Design review of an antibody Fv against EIIBCA-Man

The target was EIIBCA-Man from the Terrabacteria group, possibly a single domain of it.

Target sequence: MNIVGITSCTCGIAHTYMAREKLLETGEKFGWSVKIETQGSGGVEFALTDEDINAADCVLIASDVAVSGTERFKGKPMVKVPVATAIKSPEHLLRKIEEKLGAMKK

Starting Fv, with each chain numbered sequentially: VH: EVQLVESGGGLVQPGGSLRLSCAASGFTISGKLMHWVRQAPGKGLEWVASIYTGDGYTSYADSVKGRFTISADTSKNTAYLQMNSLRAEDTAVYYCARRGTSPSSDPNIVYWGQGTLVTVSS VL: DIQMTQSPSSLSASVGDRVTITCRASQSIISNLAWYQQKPGKAPKLLIYSASTLESGVPSRFSGSRSGTDFTLTISSLQPEDFATYYCQQNFREPWTFGQGTKVEIK

Structure prediction before any mutation:
């Protein structure tokens, strides 16, 4: 499974990076490709490439604020959640995405 | 630089047991998903088991559930496959395997060991 | 479980030929498909992932494509070093399953 995403939080840069780390760890556990761009007060880091986005099965926006550059994701299934969901429940979050994609079997 | 080296294969009678080892170098297996994949002589590839060393989560192919146990010792940087109640259809080359080391990427297995042969025969 | 059906089981071709190998998934896997090359006595080598993305260091004569649940590996101009068995593998969900393989022989 291929997931691309964005994490962003105005509460502090630490939550933005922590959410990214939790999603990457969970991706490793499930044997998925998970690639997460961060958008914070320090700018964009770990920017998604066009290749990353093209390969993605789903886009995950884990953010408490509006994120930039969402036009890149046109035509991809999208899930939007608060940053706290990615930090506190990353496995449940990714399993819900798997269920959504399994329901789209066609 | 990444290397996986399997050992512990051999000839065993049906109903017997073997323990395979996979020694990793060039990376630490802590927090990694490790796999065993087998290939019967002249046949295709079959995934057998995986372990996520971050929390000890394991998964198994139906053909080996209840008979095989995957484990890891992060202090020795080594994964193991304990194979019990062996059957003739378990005869295969067993590969230890891991996905690419870059977080950028690679959805699937890039690093393979040389394989170790398990022969289950009377 | 997701079955991967590969065809042909084997083929013979001359150096310079265009070779096409197909793999069909029993249900949708989106683009969660990898192609591996395996030479006798060696471990498999990843060629293509995400259906069409070349792994680093893989020659550009290799390409992959998807149409629904049908996937294609193409070698545009077969070289002597391309003698091998090729496998597809789905990585959409467990159990991760492989096609039965296609043996390519150079004539």
């Amino acid at each position: 499974m291929n997931i691309v995403g964005i994490t962003s939080c105005t509460c502090g840069i630490a939550h933005t990076y922590m959410a990214r780390e939790k999603l990457l760890e969970t991706g490793e556990k499930f044997g998925w490709s998970v690639k997460i761009e961060t958008q914070g007060s320090g700018g964009v880091e770990f920017a998604l490439t066009d290749e990353d986005i093209n390969a993605a099965d789903c886009v995950l926006i884990a953010s408490d604020v509006a994120v930039s550059g969402t036009e890149r994701f046109k035509g991809k299934p999208m899930v939007k959640v608060p940053v706290a969901t990615a930090i506190k429940s990353p496995e449940h979050l990714l399993r819900k995405i798997e269920e959504k994609l399994g329901a789209m079997k066609k | 630089e990444v290397q996986l080296v399997e050992s512990g294969g051999g000839l065993v009678q049906p109903g017997g047991s073997l323990r395979l080892s996979c020694a990793a170098s060039g990376f630490t297996i802590s927090g990694k998903l490790m796999h065993w994949v087998r290939q019967a002589p002249g046949k295709g590839l079959e995934w057998v088991a995986s372990i996520y060393t971050g929390d000890g989560y394991t998964s198994y192919a139906d053909s080996v559930k209840g008979r095989f146990t995957i484990s890891a010792d992060t202090s020795k940087n080594t994964a193991y496959l304990q194979m019990n109640s062996l059957r003739a259809e378990d005869t295969a080359v067993y590969y230890c395997a891991r996905r690419g080391t870059s977080p950028s990427s690679d959805p699937n297995i890039v690093y393979w060991g040389q394989g170790t042969l398990v022969t289950v025969s009377s | 479980d997701i079955q991967m059906t590969q065809s042909p089981s084997s083929l013979s071709a001359s150096v310079g030929d265009r070779v096409t190998i197909t793999c069909r998934a029993s249900q949708s896997i989106i683009s969660n498909l990898a192609w591996y090359q395996q030479k006798p006595g060696k471990a498999p080598k990843l060629l293509i992932y995400s259906a069409s993305t070349l792994e680093s260091g893989v020659p550009s004569r290799f390409s992959g494509s998807r149409s629904g649940t049908d996937f294609t590996l193409t070698i545009s101009s077969l070289q002597p070093e391309d003698f091998a068995t090729y496998y597809c593998q789905q990585n959409f969900r467990e159990p991760w399953t492989f096609g039965q393989g296609t043996k390519v022989e150079i004539k």

All structures and effects described here came from computation, and none was measured in the laboratory.

The first step was heavy-chain P107A in CDR-H3, where the proline had packed against the target's Ser33. The swap was predicted to stabilize the complex, and the variant became the best design so far. Alanine packed against the same serine, so the contacts did not explain the gain, though removing the proline ring may have let the loop settle more comfortably.

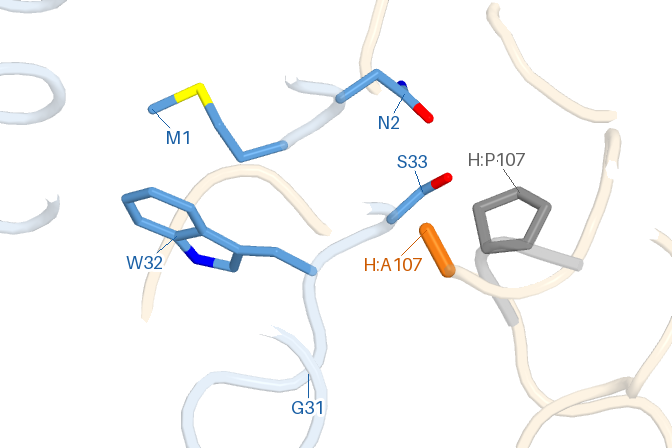
Heavy-chain P107A near target Gly31, Trp32 and Ser33, with the old side chain in gray, the new one in orange and target residues in blue. Throughout, dashed lines are the polar contacts of just the one model drawn; the text follows the consensus of the predictions, so the two can differ.

The next step paired heavy-chain R99M with light-chain I30R. Arg99, in CDR-H3, had packed against the target's Glu28, formed a salt bridge with it and hydrogen-bonded to the backbone of Trp32. Ile30, in CDR-L1, had rested on the target's Asp57 and Leu101. Together the swaps were predicted to destabilize the complex severely and were dropped. No reliable binding arrangement emerged. Methionine could not replace arginine's polar interactions, but the new light-chain charge may also have contributed.

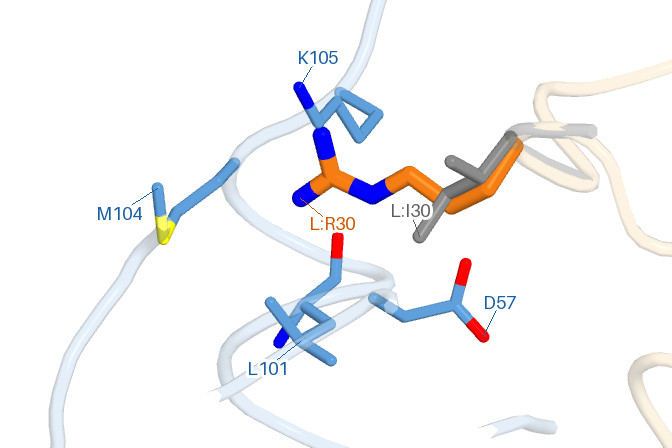
Light-chain I30R, overlaid on the earlier pose, near target Asp57 and Leu101.

Heavy-chain D106P was then combined with light-chain S31N. Asp106, in CDR-H3, had packed against and hydrogen-bonded to the target's Ser33 and formed a salt bridge with Lys35, while Ser31, in CDR-L1, had no lasting target contact. The pair was predicted to stabilize the complex, and both swaps were carried forward.

Pro106 only grazed Ser33, and Asn31 made no steady contact. Nearby, heavy-chain Ser104 and Ala107 gained backbone hydrogen bonds to the target's Lys35 and Ser33, respectively. Heavy-chain Pro103 lost its backbone bond to Lys35, Ala107 its packing on Ser33, and Arg99 its packing on Glu28. A better fit of the loop against this target strand may have outweighed the lost salt bridge, although neither swap was tested alone.

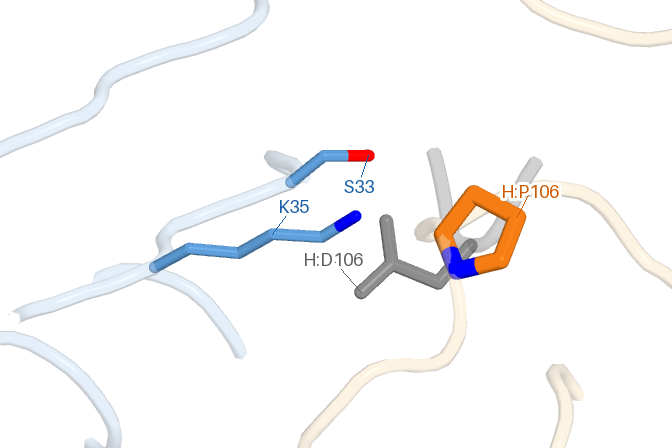
Heavy-chain D106P beside target Ser33 and Lys35.

Light-chain F92W enlarged a CDR-L3 ring that had lain against the target's Met1. Predicted stability was essentially unchanged, and phenylalanine stayed. Tryptophan kept the Met1 contact and also reached Leu101, suggesting that this hydrophobic patch had room for a larger ring but offered little net reward for it.

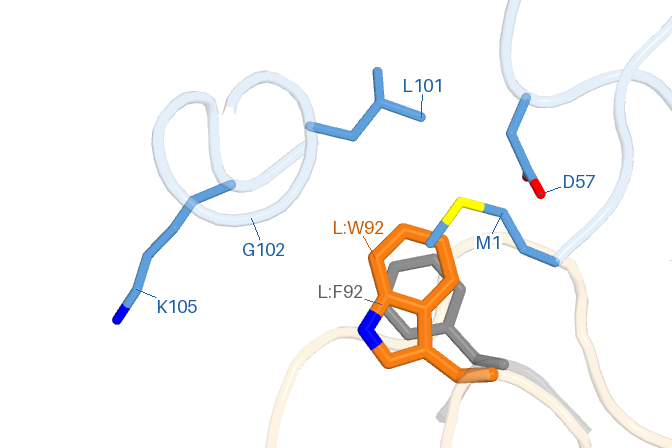
Light-chain F92W near target Met1 and Leu101.

Heavy-chain K32Y and light-chain R93Q came next. Lys32, in CDR-H1, had only brushed the target's Glu28, and Arg93, in CDR-L3, had been in similarly faint contact with Glu98, Gly102 and Lys105. The prediction was a strongly destabilized complex, so neither swap was kept. The variant could not be placed on the target with confidence. Those light contacts hardly explained the loss, though each swap removed a positive charge near a target glutamate.

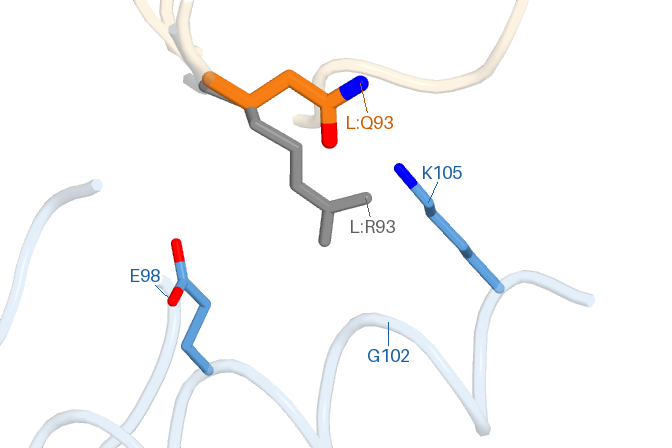
Light-chain R93Q, overlaid on the earlier pose, near target Glu98, Gly102 and Lys105.

Heavy-chain S104R replaced the CDR-H3 serine whose backbone hydrogen-bonded to the target's Lys35. It was predicted to leave stability about the same and was not adopted. Arginine preserved the backbone bond and formed a salt bridge with the target's Asp52, but it also brought its positive charge close to Lys35. The attraction and repulsion may have cancelled.

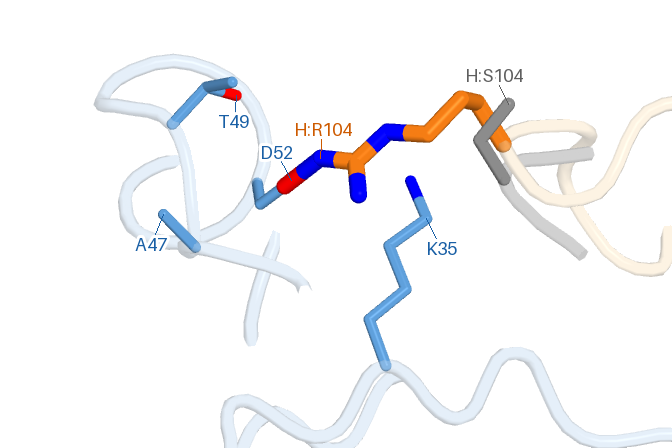
Heavy-chain S104R near target Lys35 and Asp52.

Another step joined heavy-chain R99N to light-chain S50E. Arg99 had held the target's Glu28 and the Trp32 backbone, while Ser50, in CDR-L2, had skimmed Asn2 and Ala55. A large destabilization of the complex was predicted, and the pair was discarded. The modelled placement was too uncertain to yield contacts. Asparagine lacked arginine's charge and reach, a plausible cause, but the added glutamate could not be ruled out.

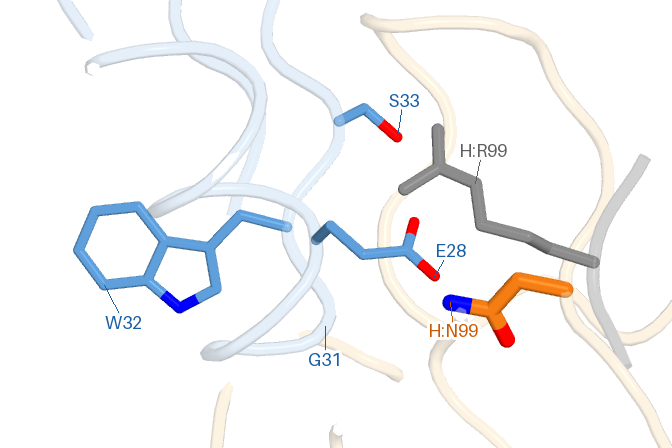
Heavy-chain R99N, overlaid on the earlier pose, near target Glu28 and Trp32.

Heavy-chain S104W again replaced the serine bonded through its backbone to the target's Lys35. This swap was predicted to destabilize the complex greatly, and serine was retained. The bond to Lys35 survived, but heavy-chain Ala107 lost its backbone bond to the target's Ser33. Since the long but flexible arginine had been tolerated, the rigid bulk of tryptophan may have been what disturbed the loop.

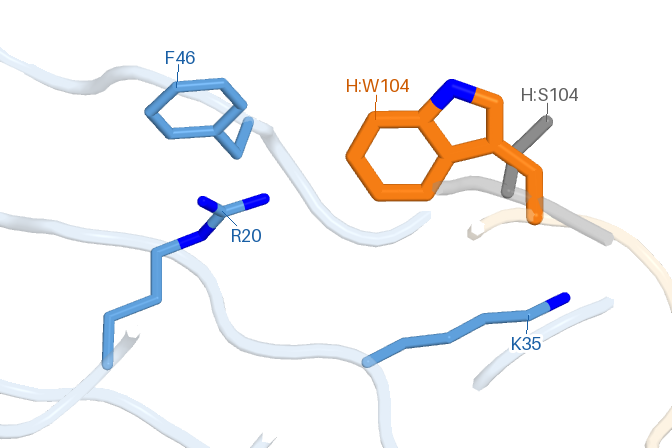
Heavy-chain S104W among target Arg20, Lys35 and Phe46.

In CDR-H2, heavy-chain Y52G removed a tyrosine that had packed against Glu28 and Lys29 on a target helix. The complex was predicted to be far less stable, and the swap was rejected. No dependable pose remained. The ring had probably covered the nonpolar stems of those charged side chains, a surface that glycine could not supply.

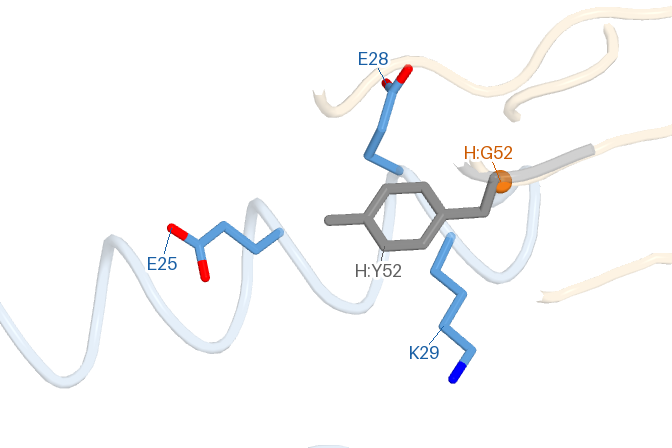
Heavy-chain Y52G, overlaid on the earlier pose, near target Glu28 and Lys29.

Heavy-chain Y52P was then tried with light-chain R93L, changing both the ring against the target's Glu28 and Lys29 and the arginine at the fringe of Glu98, Gly102 and Lys105. The combination was predicted to destabilize the complex sharply and was set aside. Its position on the target was unresolved. Given the glycine result, losing Tyr52 may have been enough, leaving the effect of leucine unknown.

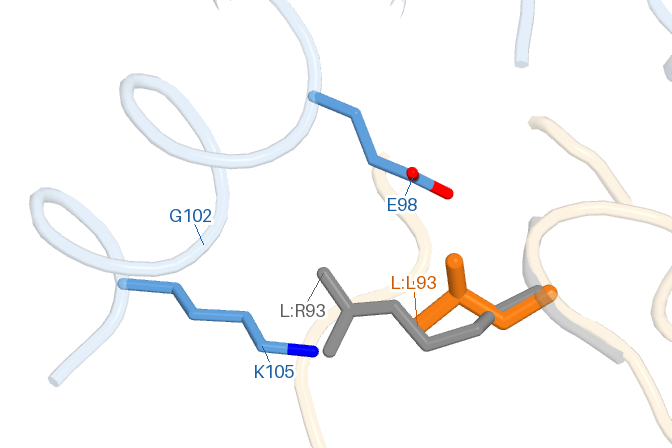
Light-chain R93L, overlaid on the earlier pose, near target Glu98, Gly102 and Lys105.

Light-chain F92Y added a hydroxyl to the ring resting on the target's Met1. It was predicted to destabilize the complex substantially, so the best design so far stood. Tyrosine kept the Met1 packing and hydrogen-bonded to the backbone of the target's Gly102, and light-chain Ile30 gained packing on Leu101. However, heavy-chain Arg99 lost its bond to the Trp32 backbone, and Ala107 lost its bond to Ser33. Satisfying the hydroxyl may have shifted the Fv at the expense of CDR-H3.

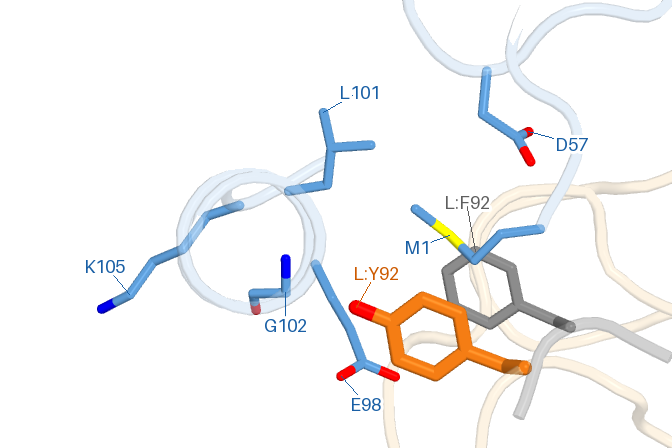
Light-chain F92Y near target Met1, Leu101 and Gly102.

Heavy-chain L33V shortened a CDR-H1 leucine that had packed against the target's Glu28 and also made a backbone hydrogen bond with it. The predicted effect was a major destabilization, and leucine stayed. The model gave no trustworthy arrangement of the partners. Valine, which branches closer to the backbone, may have spoiled a snug fit around the glutamate.

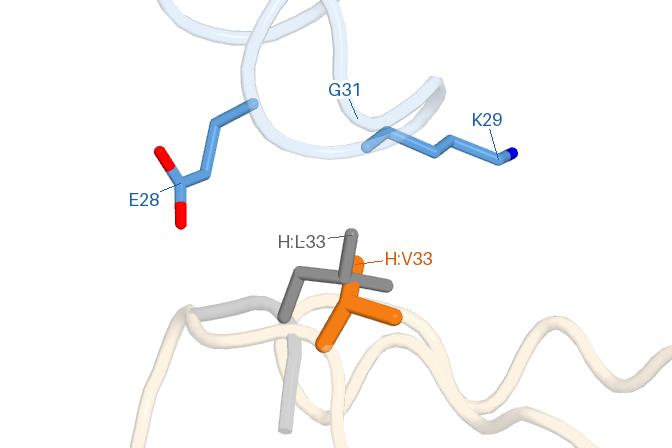
Heavy-chain L33V, overlaid on the earlier pose, near target Glu28 and Lys29.

Heavy-chain S104D was next paired with light-chain R93F. Ser104 had made its backbone bond to the target's Lys35, and Arg93 had lightly touched Glu98, Gly102 and Lys105. These swaps were predicted to stabilize the complex, and both entered the best design so far.

Asp104 gave up the backbone bond but packed against Lys35 and formed a salt bridge with the target's Arg20. Phe93 packed against the target's Met1, Glu98 and Gly102, and light-chain Trp96 gained contact with Gly31. A small acid plausibly suited the basic neighbors, while a flat ring could lie close to the helix where glycine left room. The credit could not be divided between the swaps.

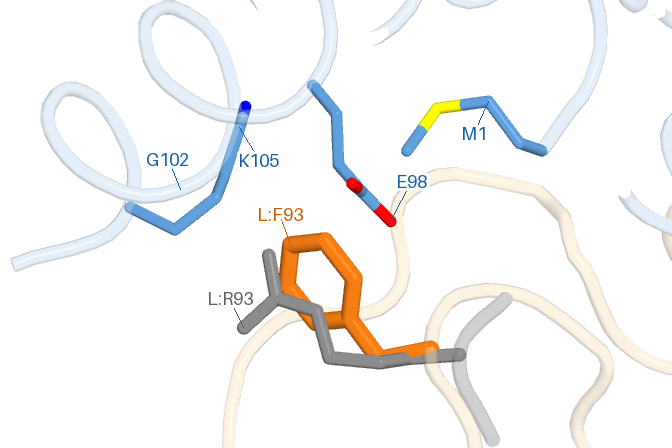
Light-chain R93F near target Met1, Glu98 and Gly102.

The following step combined heavy-chain Y52W with light-chain F93M. Tyr52 had lain on the target's Glu28 and Lys29, and Phe93 on Met1, Glu98 and Gly102. The pair was predicted to destabilize the complex heavily and was not kept. No convincing pose was found. Tryptophan may have fitted the helix poorly, or methionine may have been a poor substitute for the flat ring.

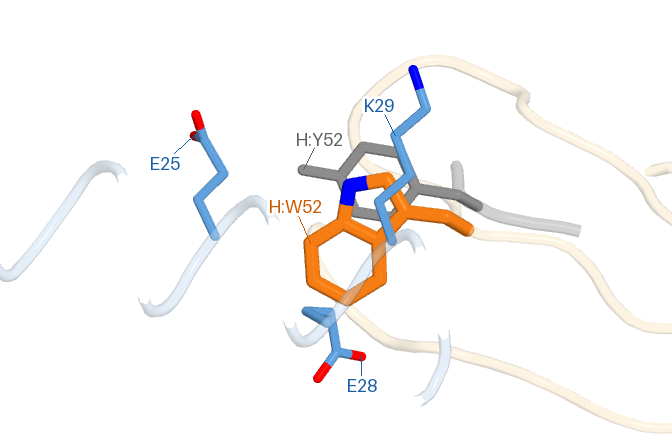
Heavy-chain Y52W, overlaid on the earlier pose, near target Glu28 and Lys29.

Heavy-chain R99V changed only the arginine that linked to the target's Glu28 and the Trp32 backbone. A far less stable complex was predicted, and arginine remained. The Fv had no well-defined placement. This swap isolated the position and, in line with the pairs containing methionine and asparagine, suggested a need for a long, positively charged hydrogen-bond donor.

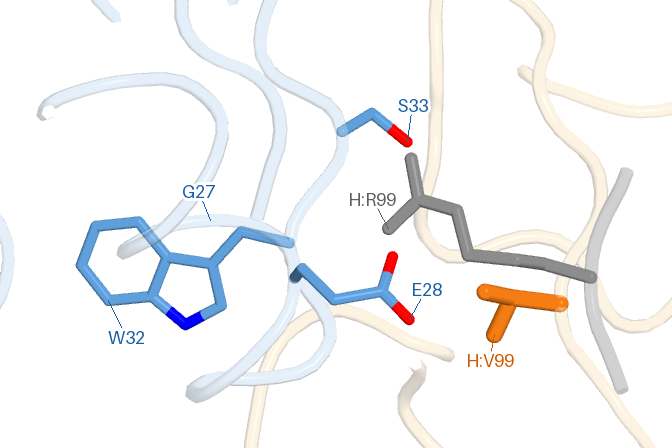
Heavy-chain R99V, overlaid on the earlier pose, near target Glu28 and Trp32.

Heavy-chain L33F put an aromatic ring in place of the leucine that packed against and backbone-bonded to the target's Glu28. This was predicted to destabilize the complex markedly and was dropped. The binding geometry was again uncertain. Taken with valine, the result suggested that leucine's particular shape mattered more than hydrophobicity alone.

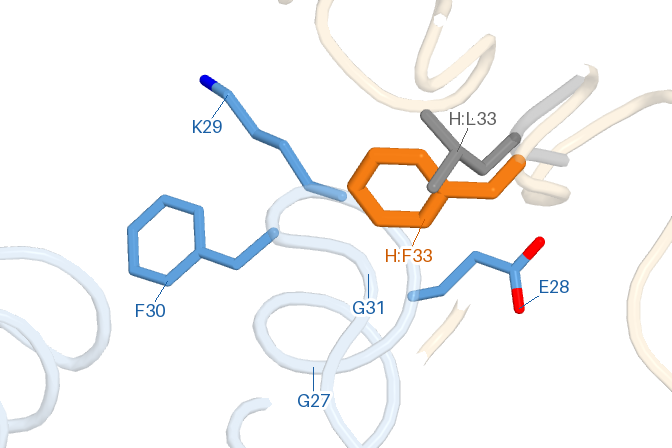
Heavy-chain L33F, overlaid on the earlier pose, near target Gly27, Glu28 and Lys29.

Heavy-chain Y52L offered an aliphatic side chain where tyrosine had covered the target's Glu28 and Lys29. The predicted destabilization was large, and tyrosine was kept. No credible pose resulted. Alongside the glycine, proline and tryptophan variants, this pointed to a site suited to tyrosine's size and flat face.

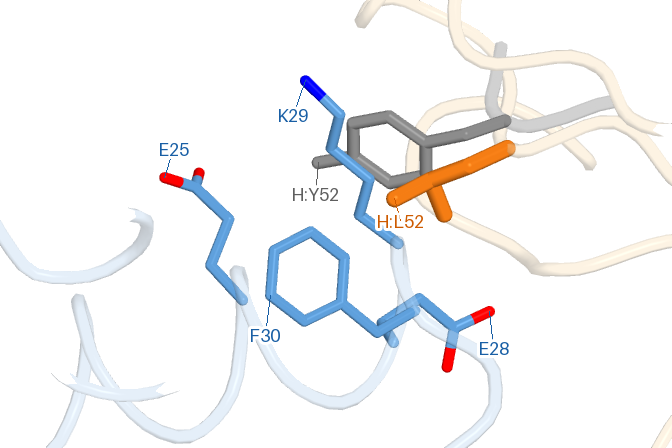
Heavy-chain Y52L, overlaid on the earlier pose, near target Glu28 and Lys29.

The best design overall carried heavy-chain S104D, D106P and P107A with light-chain S31N and R93F. It was predicted to form a much more stable complex than the starting Fv, with a confidently modelled interface.

Final sequence: VH: EVQLVESGGGLVQPGGSLRLSCAASGFTISGKLMHWVRQAPGKGLEWVASIYTGDGYTSYADSVKGRFTISADTSKNTAYLQMNSLRAEDTAVYYCARRGTSPDSPANIVYWGQGTLVTVSS VL: DIQMTQSPSSLSASVGDRVTITCRASQSIINNLAWYQQKPGKAPKLLIYSASTLESGVPSRFSGSRSGTDFTLTISSLQPEDFATYYCQQNFFEPWTFGQGTKVEIK

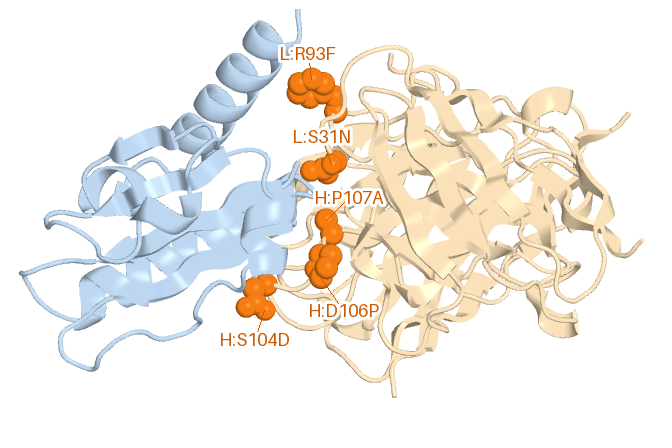
The whole final complex, with the target in pale blue, the binder in pale orange and side chains that differ from the start as orange spheres.

The predictions favored, above all, preserving the heavy-chain contacts around the target's Glu28 and Lys29. That meant arginine at 99 for Glu28 and the Trp32 backbone, leucine at 33 and tyrosine at 52. Every variant altering one of these was predicted to be far less stable. Heavy-chain Arg98 also formed a salt bridge with Glu28, Asp55 formed one with Lys29, and Tyr57 packed on Lys29 and hydrogen-bonded to Arg95, though none was varied.

Along the target's Ser33 and Lys35, the predictions favored heavy-chain alanine at 107 and, each as part of a pair, proline at 106 and aspartate at 104, the latter reaching Arg20. Around the target's Met1, they favored nonpolar rings in the light chain: phenylalanine or tryptophan at 92, and phenylalanine at 93 as tested alongside Asp104. Light-chain Asn32 and Asn91, both left unchanged, hydrogen-bonded to the Met1 backbone.

The predictions argued against tryptophan at heavy-chain 104 and tyrosine at light-chain 92, both of which cost the backbone bond between heavy-chain Ala107 and the target's Ser33. They favored keeping that bond and the fit around Glu28 over adding contacts elsewhere.